The target is a DUF2958 domain-containing protein from bacteria: MKLLTEDLKKSLPSLDEMRDDPDPMVHAKFFTPDAHWTWYIVAFDGKDIFHGFVDGDFPEAGDFALSELESIRGPLGLKVERDKYFVPKPLSKIRSEVYRNRGWKR

The starting design is an 81-residue minibinder: SREAIERALEQVLDEVARRYAEDDEDYETIRRLYREVKRQGATVELVNAILEALAKRFQGRGVPADADDFKRRFLELLRRQ

Backbone model:
């Protein structure tokens, strides 16, 4: 499965374009089907670096490489997948959903 | 027994494939997971991990994919072995 489709690439702002946005849009969700990691994609540098929100061992914002995501294999040998049915929504809604799912205060 | 787990898993995976698989990549992923169980040695714990991964992969395919339903079906089939 291709993580960075042409449509996704066209929709993603640069890191500079989103820098001053207080509640940027999340455009995609990547996840490990055989582990517990999820990446919510907000921006792309046009080359290899995403900015987004990562729900791994703990939820945090950060930068991560497309090339690194493409190299990941989980314990059952599965690749990172793109949620084909993800509907873009504001980062604030994603944070609320992530905290709720972890049993933190809504 | 290992053989009973493998047979029950094969039956669940066949049901999951018929209901949720949309393309050749889905079928290949299911086949590869079954081979991995045979390679590692079939355990209920490994089966549960596989069924959880498939439920996550098939989320949003119209019919709700639920790991607990897959696991319940697996246990039902295992009893019949």
């Amino acid at each position: 499965m291709k993580l960075l489709t042409e449509d996704l690439k066209k929709s993603l702002p640069s890191l500079d374009e989103m820098r001053d946005d207080p509640d940027p849009m999340v455009h995609a969700k990547f996840f490990t089907p055989d582990a517990h990691w999820t990446w919510y994609i907000v921006a792309f540098d046009g080359k290899d670096i995403f900015h987004g929100f990562v729900d791994g061992d703990f939820p945090e914002a950060g930068d991560f490489a497309l090339s690194e995501l493409e190299s990941i294999r989980g314990p059952l040998g599965l690749k990172v997948e793109r949620d084909k049915y993800f509907v873009p929504k504001p980062l604030s809604k994603i944070r609320s959903e992530v905290y709720r799912n972890r049993g933190w205060k809504r | 027994s290992r053989e009973a787990i493998e047979r029950a898993l094969e039956q669940v995976l066949d049901e999951v494939a018929r209901r949720y698989a949309e393309d050749d990549e889905d079928y290949e992923t299911i086949r590869r997971l079954y081979r991995e169980v045979k390679r590692q040695g079939a355990t209920v714990e490994l089966v549960n991990a596989i069924l959880e991964a498939l439920a996550k992969r098939f989320q949003g395919r119209g019919v709700p994919a639920d790991a607990d339903d897959f696991k319940r079906r697996f246990l039902e089939l295992l009893r019949r072995q």

The site on the target is mostly loops. It includes the strand residues F31 and T32, the following P33, D34 and A35, a largely hydrophobic stretch from P75 to L78, a charge-rich stretch from E81 to Y85, and the N-terminal M1. Every structure here, like every gain, loss or tie, is computed rather than measured. Each mutant is built from and compared with the best design so far, called the working design.

## L33→F

Suppose we swap in L33→F: would that be an upgrade for binding? No, it is predicted to be a large downgrade. L33, on the binder's second helix, nestles against the target's L76 and L78. Phenylalanine is also hydrophobic, but the mutant has no reliable docked position, suggesting that a broad, rigid ring fits poorly beside these leucines.

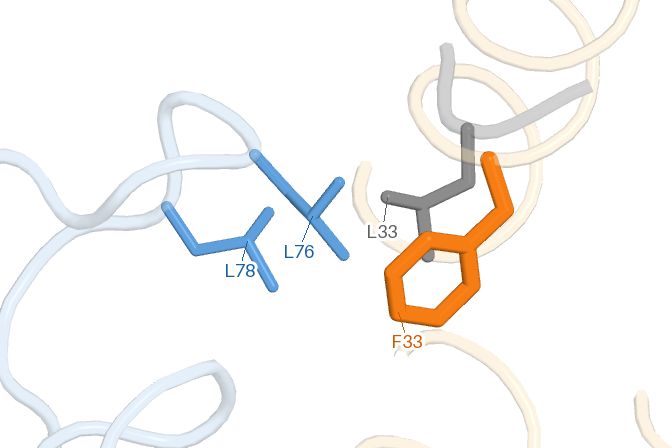
L33→F beside target L76 and L78, with the old side chain gray, the new one orange and the target's residues blue. Each close-up shows one of several predicted models, with close polar atoms joined by dashes; only those that persist from model to model count as bonds in the text.

## E25→W

What does E25→W do to target engagement? It is predicted to weaken it. E25, also on helix 2, hydrogen-bonds to the backbone of the target's M1. Tryptophan replaces that acceptor with a bulky ring, which may be why the binder's placement becomes uncertain.

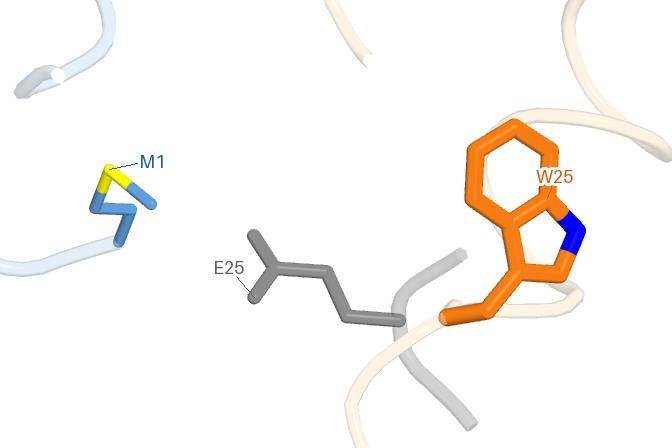
E25→W near target M1, with the mutant laid onto the earlier design's pose.

## A53→L

Is the A53→L mutant predicted to be the better binder? No, it comes out far worse. A53, on the binder's third helix, rests against the target's P33 and D34. With leucine, no convincing complex emerges, perhaps because the space suits little more than alanine's methyl group.

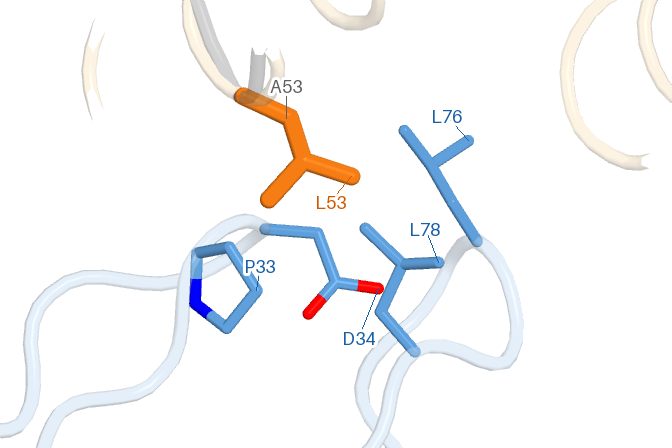
A53→L laid onto the earlier pose, among target P33, D34, L76 and L78.

## G60→V

Is G60→V likely to hurt the interaction? Yes, it is expected to. G60, further along helix 3, only grazes the target's Y85, and valine leaves the docking in doubt. Having no side chain may let glycine approach closely or adopt a backbone shape that valine resists.

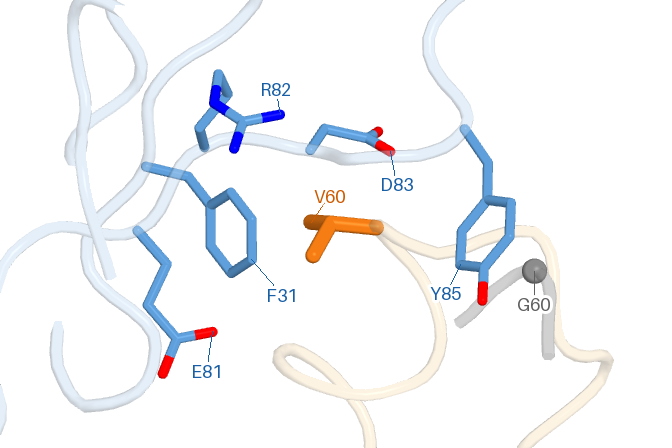
G60→V laid onto the earlier pose, near target F31, E81, R82, D83 and Y85.

## R61→G

Does R61→G represent an improvement in binding? Yes, a predicted improvement, and this becomes the working design. R61 on helix 3 leans on the target's Y85 but puts its positive charge near the target's K84. Glycine merely brushes Y85, and the binder's A53 loses contact with target D34. Relief from charge repulsion plausibly outweighs the lost packing in this setting.

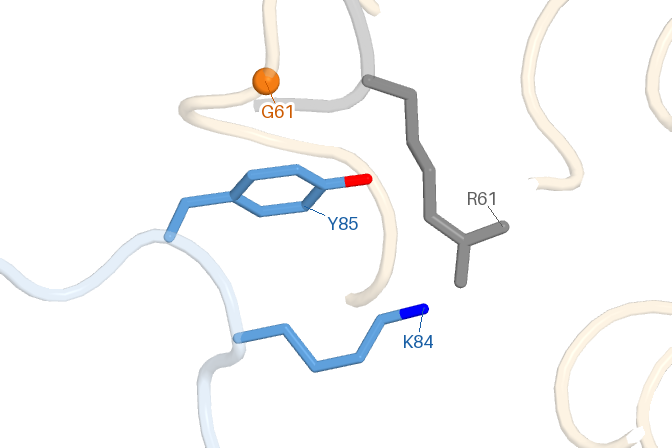
R61→G beside target K84 and Y85.

## E36→R

Does E36→R outperform the working design? No, they are predicted to bind alike, so E36 stays. This helix 2 glutamate scarcely reaches the target's L76, whereas arginine lies against it and hydrogen-bonds to its backbone. The contacts alone don't explain the tie, though restraining a long, flexible side chain may offset the gain.

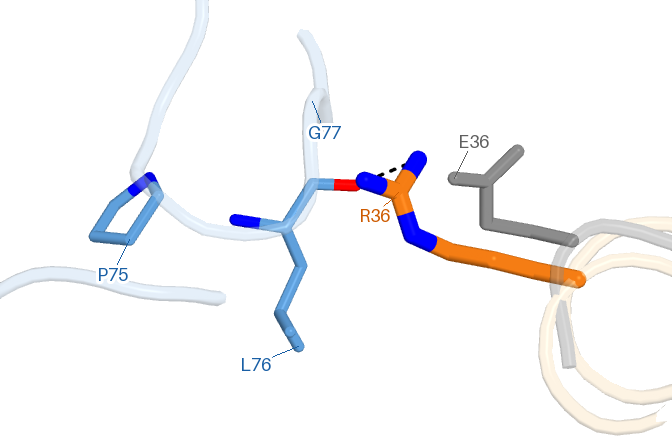
E36→R beside target P75, L76 and G77.

## D23→W

Would swapping in D23→W be an upgrade? No, the computed result is a large downgrade. D23 sits in a binder loop, in glancing contact with the target's K84, yet the tryptophan mutant cannot be placed with confidence. So faint a contact explains little; aspartate may matter for the loop's shape or charge.

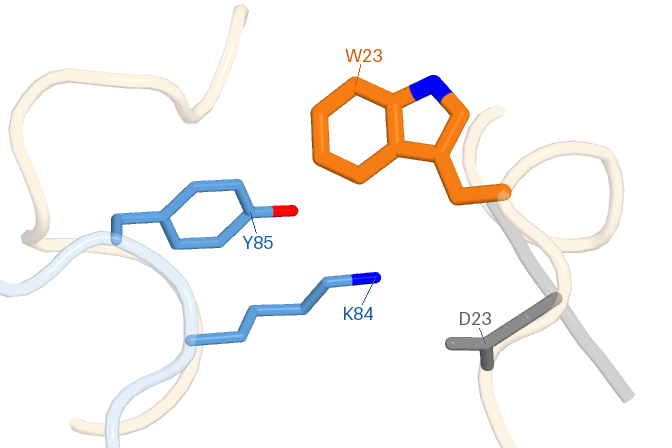
D23→W near target K84 and Y85.

## A53→V/R57→M

What should we expect from A53→V/R57→M? Predicted engagement is much weaker. On helix 3, A53 touches the target's P33, while R57 lies along the target's E81 and forms a salt bridge with it. The double mutant has no clear binding mode. Crowding at 53, the lost charge at 57, or both could be responsible.

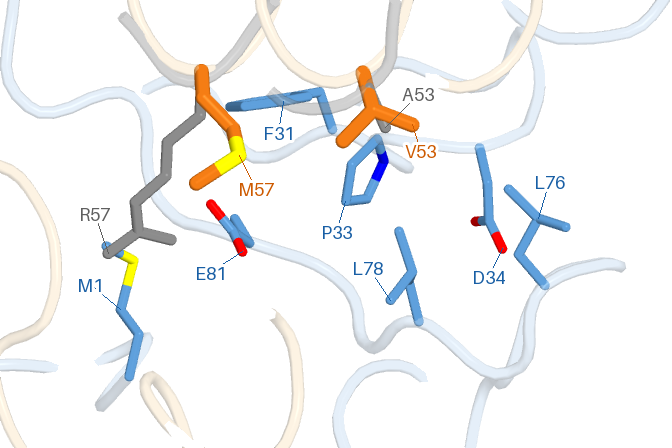
A53→V/R57→M among target M1, F31, P33, D34, L76, L78 and E81.

## I50→Q

Is I50→Q the better binder here? No, it is predicted to be far worse. I50 on helix 3 only skims the target's L76, but glutamine leaves the complex poorly defined. Isoleucine may support the binder's own hydrophobic packing, a job for which a polar amide is ill suited.

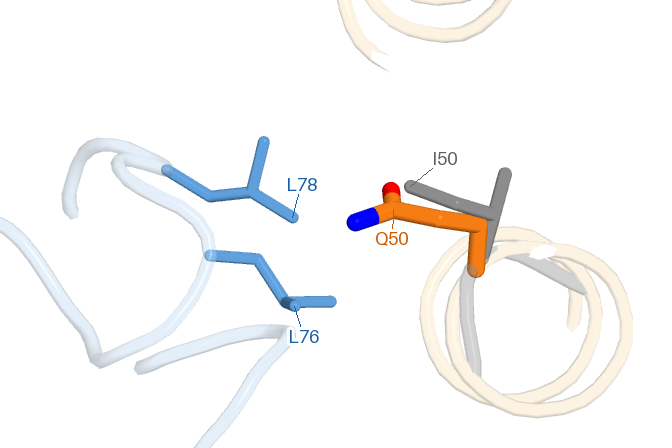
I50→Q laid onto the earlier pose, near target L76 and L78.

## E25→I/G60→K

Will E25→I/G60→K harm the interaction? Yes, the predicted harm is large. In the working design, E25 touches the target's M1 and hydrogen-bonds to the backbone of its K2, while G60 grazes target Y85. Isoleucine cannot make that bond, and lysine adds bulk and charge. The docking becomes unreliable, with neither mutation singled out as the cause.

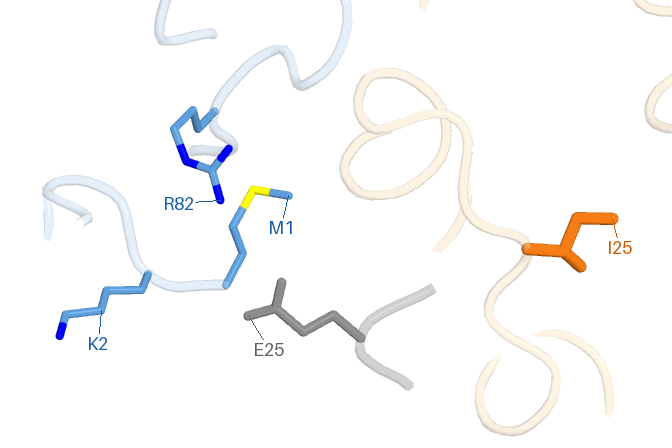
E25→I laid onto the earlier pose, near target M1, K2 and R82.

## G60→Y

Is G60→Y an improvement? No, it is a regression in modelled binding. Glycine at least brushes the target's Y85, while tyrosine finds no consistent partner on the target. Together with the valine mutant, this suggests that a side chain at binder position 60 costs more than it offers.

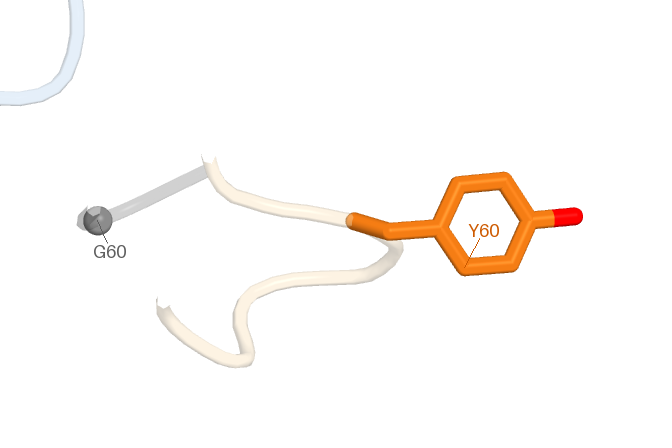
G60→Y, with the old binder laid onto the new pose and no target residue close enough to draw.

## R57→Y

Does R57→Y outperform the working design? Yes, by a wide predicted margin, and it is carried forward. Tyrosine gives up the salt bridge to the target's E81 but still lies against that residue and also reaches target P33. Aromatic rings often pair well with proline.

Elsewhere, the binder's R32 now presses against target G77 and L78, and its E36 against target L76, although its A53 loses touch with P33. The benefit may therefore include a better seating of helix 2.

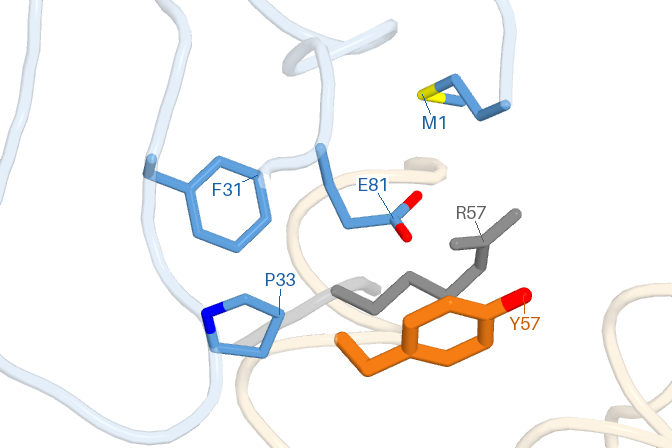
R57→Y among target M1, F31, P33 and E81.

## Y57→F

Suppose we make Y57→F: is that an upgrade? No, it is a predicted downgrade. Both rings sit against the target's P33 and E81, so the contacts don't account for the difference. Tyrosine's hydroxyl appears to matter, perhaps because a polar ring edge is a better neighbour for glutamate.

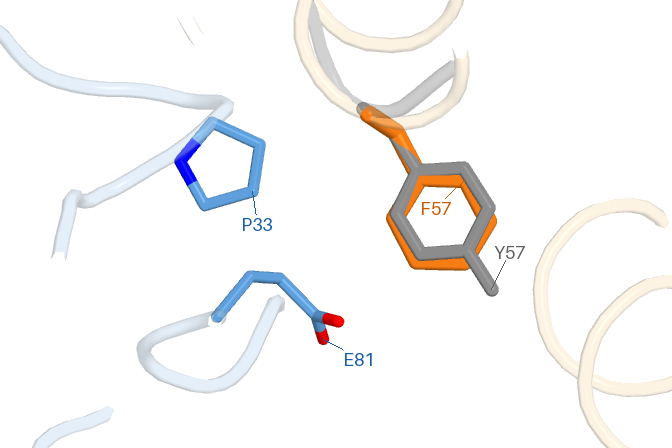
Y57→F beside target P33 and E81.

## K56→Y

How does K56→Y affect target engagement? It is expected to weaken it greatly. K56 on helix 3 runs along the target's F31 and P33 and hydrogen-bonds to the backbone of T32 and A35. Tyrosine yields no trustworthy complex, probably because it cannot imitate a slender, flexible chain whose tip donates hydrogen bonds in several directions.

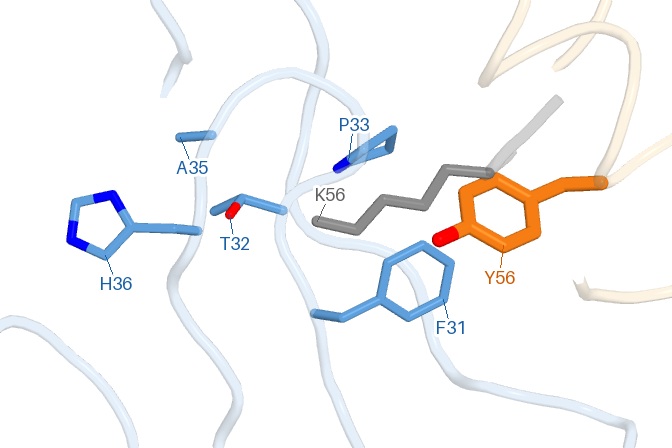
K56→Y laid onto the earlier pose, among target F31, T32, P33, A35 and H36.

## R32→Q/G61→R

Is R32→Q/G61→R predicted to be the better binder? Yes, and it becomes the working design. On helix 2, R32 rests against the target's G77 and L78; glutamine keeps the L78 contact and hydrogen-bonds to the backbone of L76. The binder's T29 also settles against L78.

At binder position 61, glycine only grazes the target's K84. The returning arginine again sits near that like charge, but now forms a salt bridge with target E81. With R57 gone, E81 may be free to take a new partner, which could explain why arginine is acceptable here. Neither mutation is tested alone in this setting, so the credit belongs to the pair.

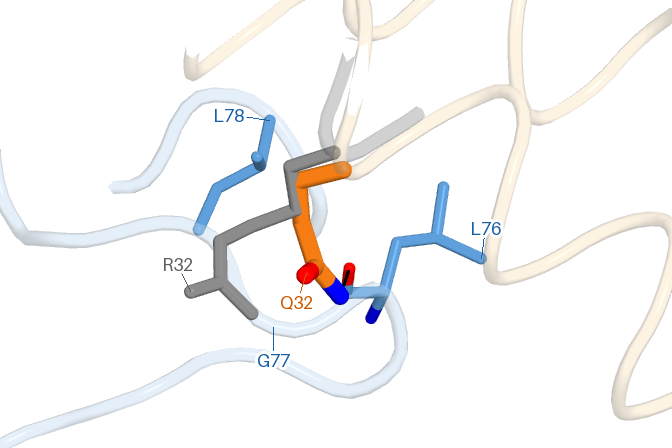
R32→Q beside target L76, G77 and L78.

## Y57→N

Is Y57→N likely to damage the interaction? Yes, severely, according to the prediction. In the working design, Y57 lies against the target's E81, and with asparagine the binder has no dependable placement. A short polar side chain apparently cannot replace the ring's broad surface.

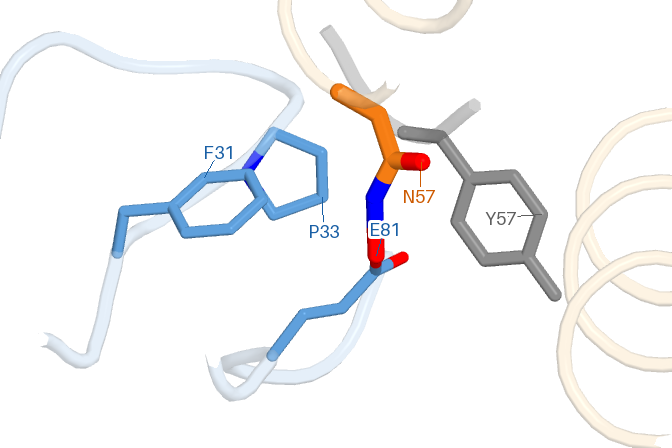
Y57→N near target F31, P33 and E81.

## R61→D

Does R61→D improve binding? No, the computed result is a regression. Aspartate gives up arginine's salt bridge to the target's E81, instead touching target F31 and K29 and forming a salt bridge with the latter. Although the repulsion from target K84 is gone, these new partners seem a poor exchange.

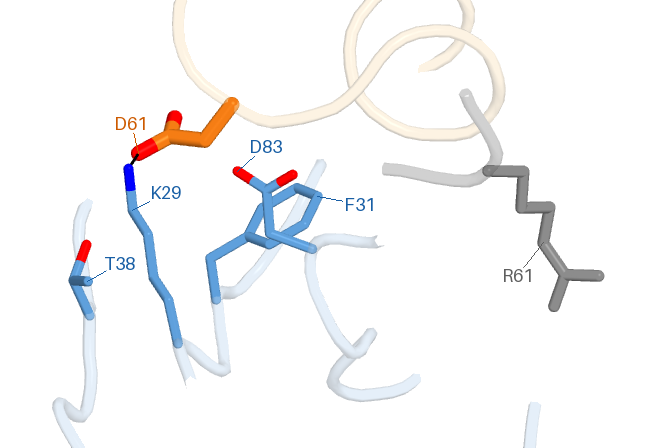
R61→D near target K29, F31, T38 and D83, with the old binder laid onto the new pose.

## I50→V/A53→M

Can I50→V/A53→M outperform the working design? No, it is predicted to underperform. I50 now sits against the target's L76, which the shorter valine hardly reaches. Methionine keeps A53's contact with target D34 and extends to P33 and L76. Lost packing at 50 or excess bulk at 53 could explain the drop, but the pair doesn't separate them.

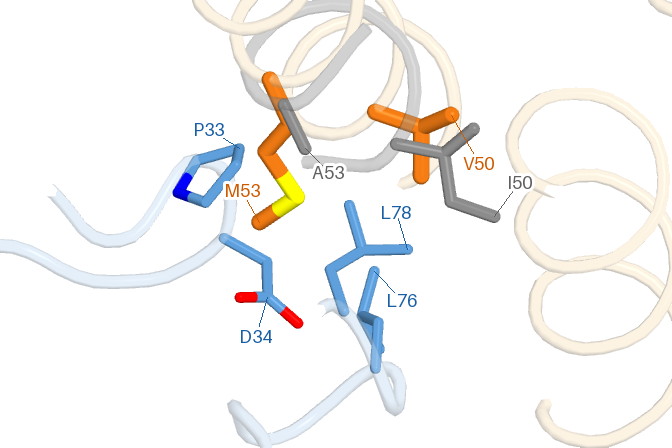
I50→V/A53→M among target P33, D34, L76 and L78.

## E36→M/R61→M

Would E36→M/R61→M be an upgrade? No, it is a downgrade in predicted binding. M36 contacts the target's L76, as E36 does. M61 touches target M1 and E81 and avoids the repulsion from K84, but cannot form a salt bridge. Losing that bridge is a plausible cause, though the mutation at 36 may contribute.

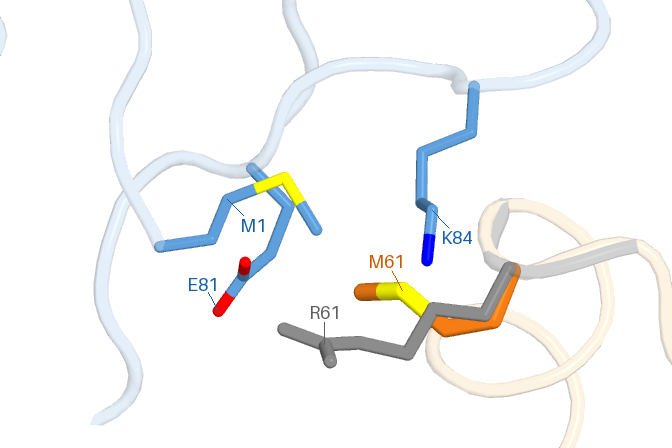
R61→M near target M1, E81 and K84.

## The overall best design

The best design is the one produced by R32→Q/G61→R: SREAIERALEQVLDEVARRYAEDDEDYETIRQLYREVKRQGATVELVNAILEALAKYFQGRGVPADADDFKRRFLELLRRQ

Because position 61 returns to arginine, it differs from the start only by R32→Q/R57→Y. It is predicted to bind far better than the starting design, and its interface is modelled with confidence.

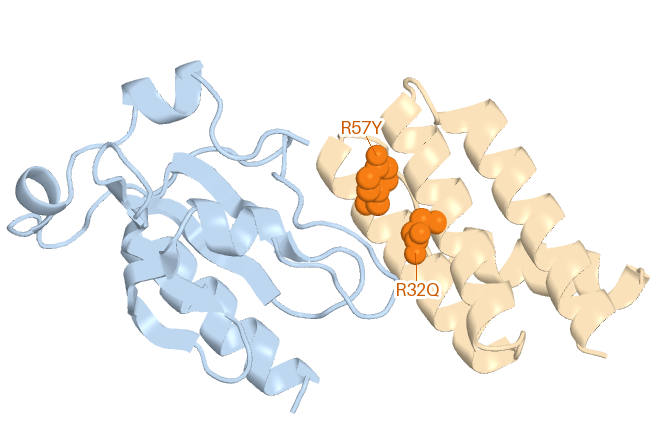
The whole final complex, with the target pale blue, the binder pale orange and the side chains that differ from the start as orange spheres.

## What this target wants from a binder

Around the target's L76 and L78, the predictions favor aliphatic side chains of the size of the binder's L33 and I50, flanked by T29, E36 and a Q32 that hydrogen-bonds to the loop's backbone. Position 36 also tolerates arginine in the one setting tested. Along target F31 to A35, they favor a small alanine at 53 and a lysine at 56 that both packs and donates hydrogen bonds.

Near the target's E81, tyrosine at binder position 57 gives the clearest single predicted gain. With it in place, arginine at 61 can supply the salt bridge. Glycine is preferred at 60, where the final binder's backbone hydrogen-bonds to that of target K84, and glutamate at 25 suits the target's N-terminus.

On the binder, the predictions argue against aromatic rings at 23, 25, 33 and 56, added bulk at 53 or 60, a polar amide at 50 or 57, and a negative charge at 61. They also favor judging each charge alongside its neighbours, since the value of R61 appears to depend on whether it can pair with the target's E81.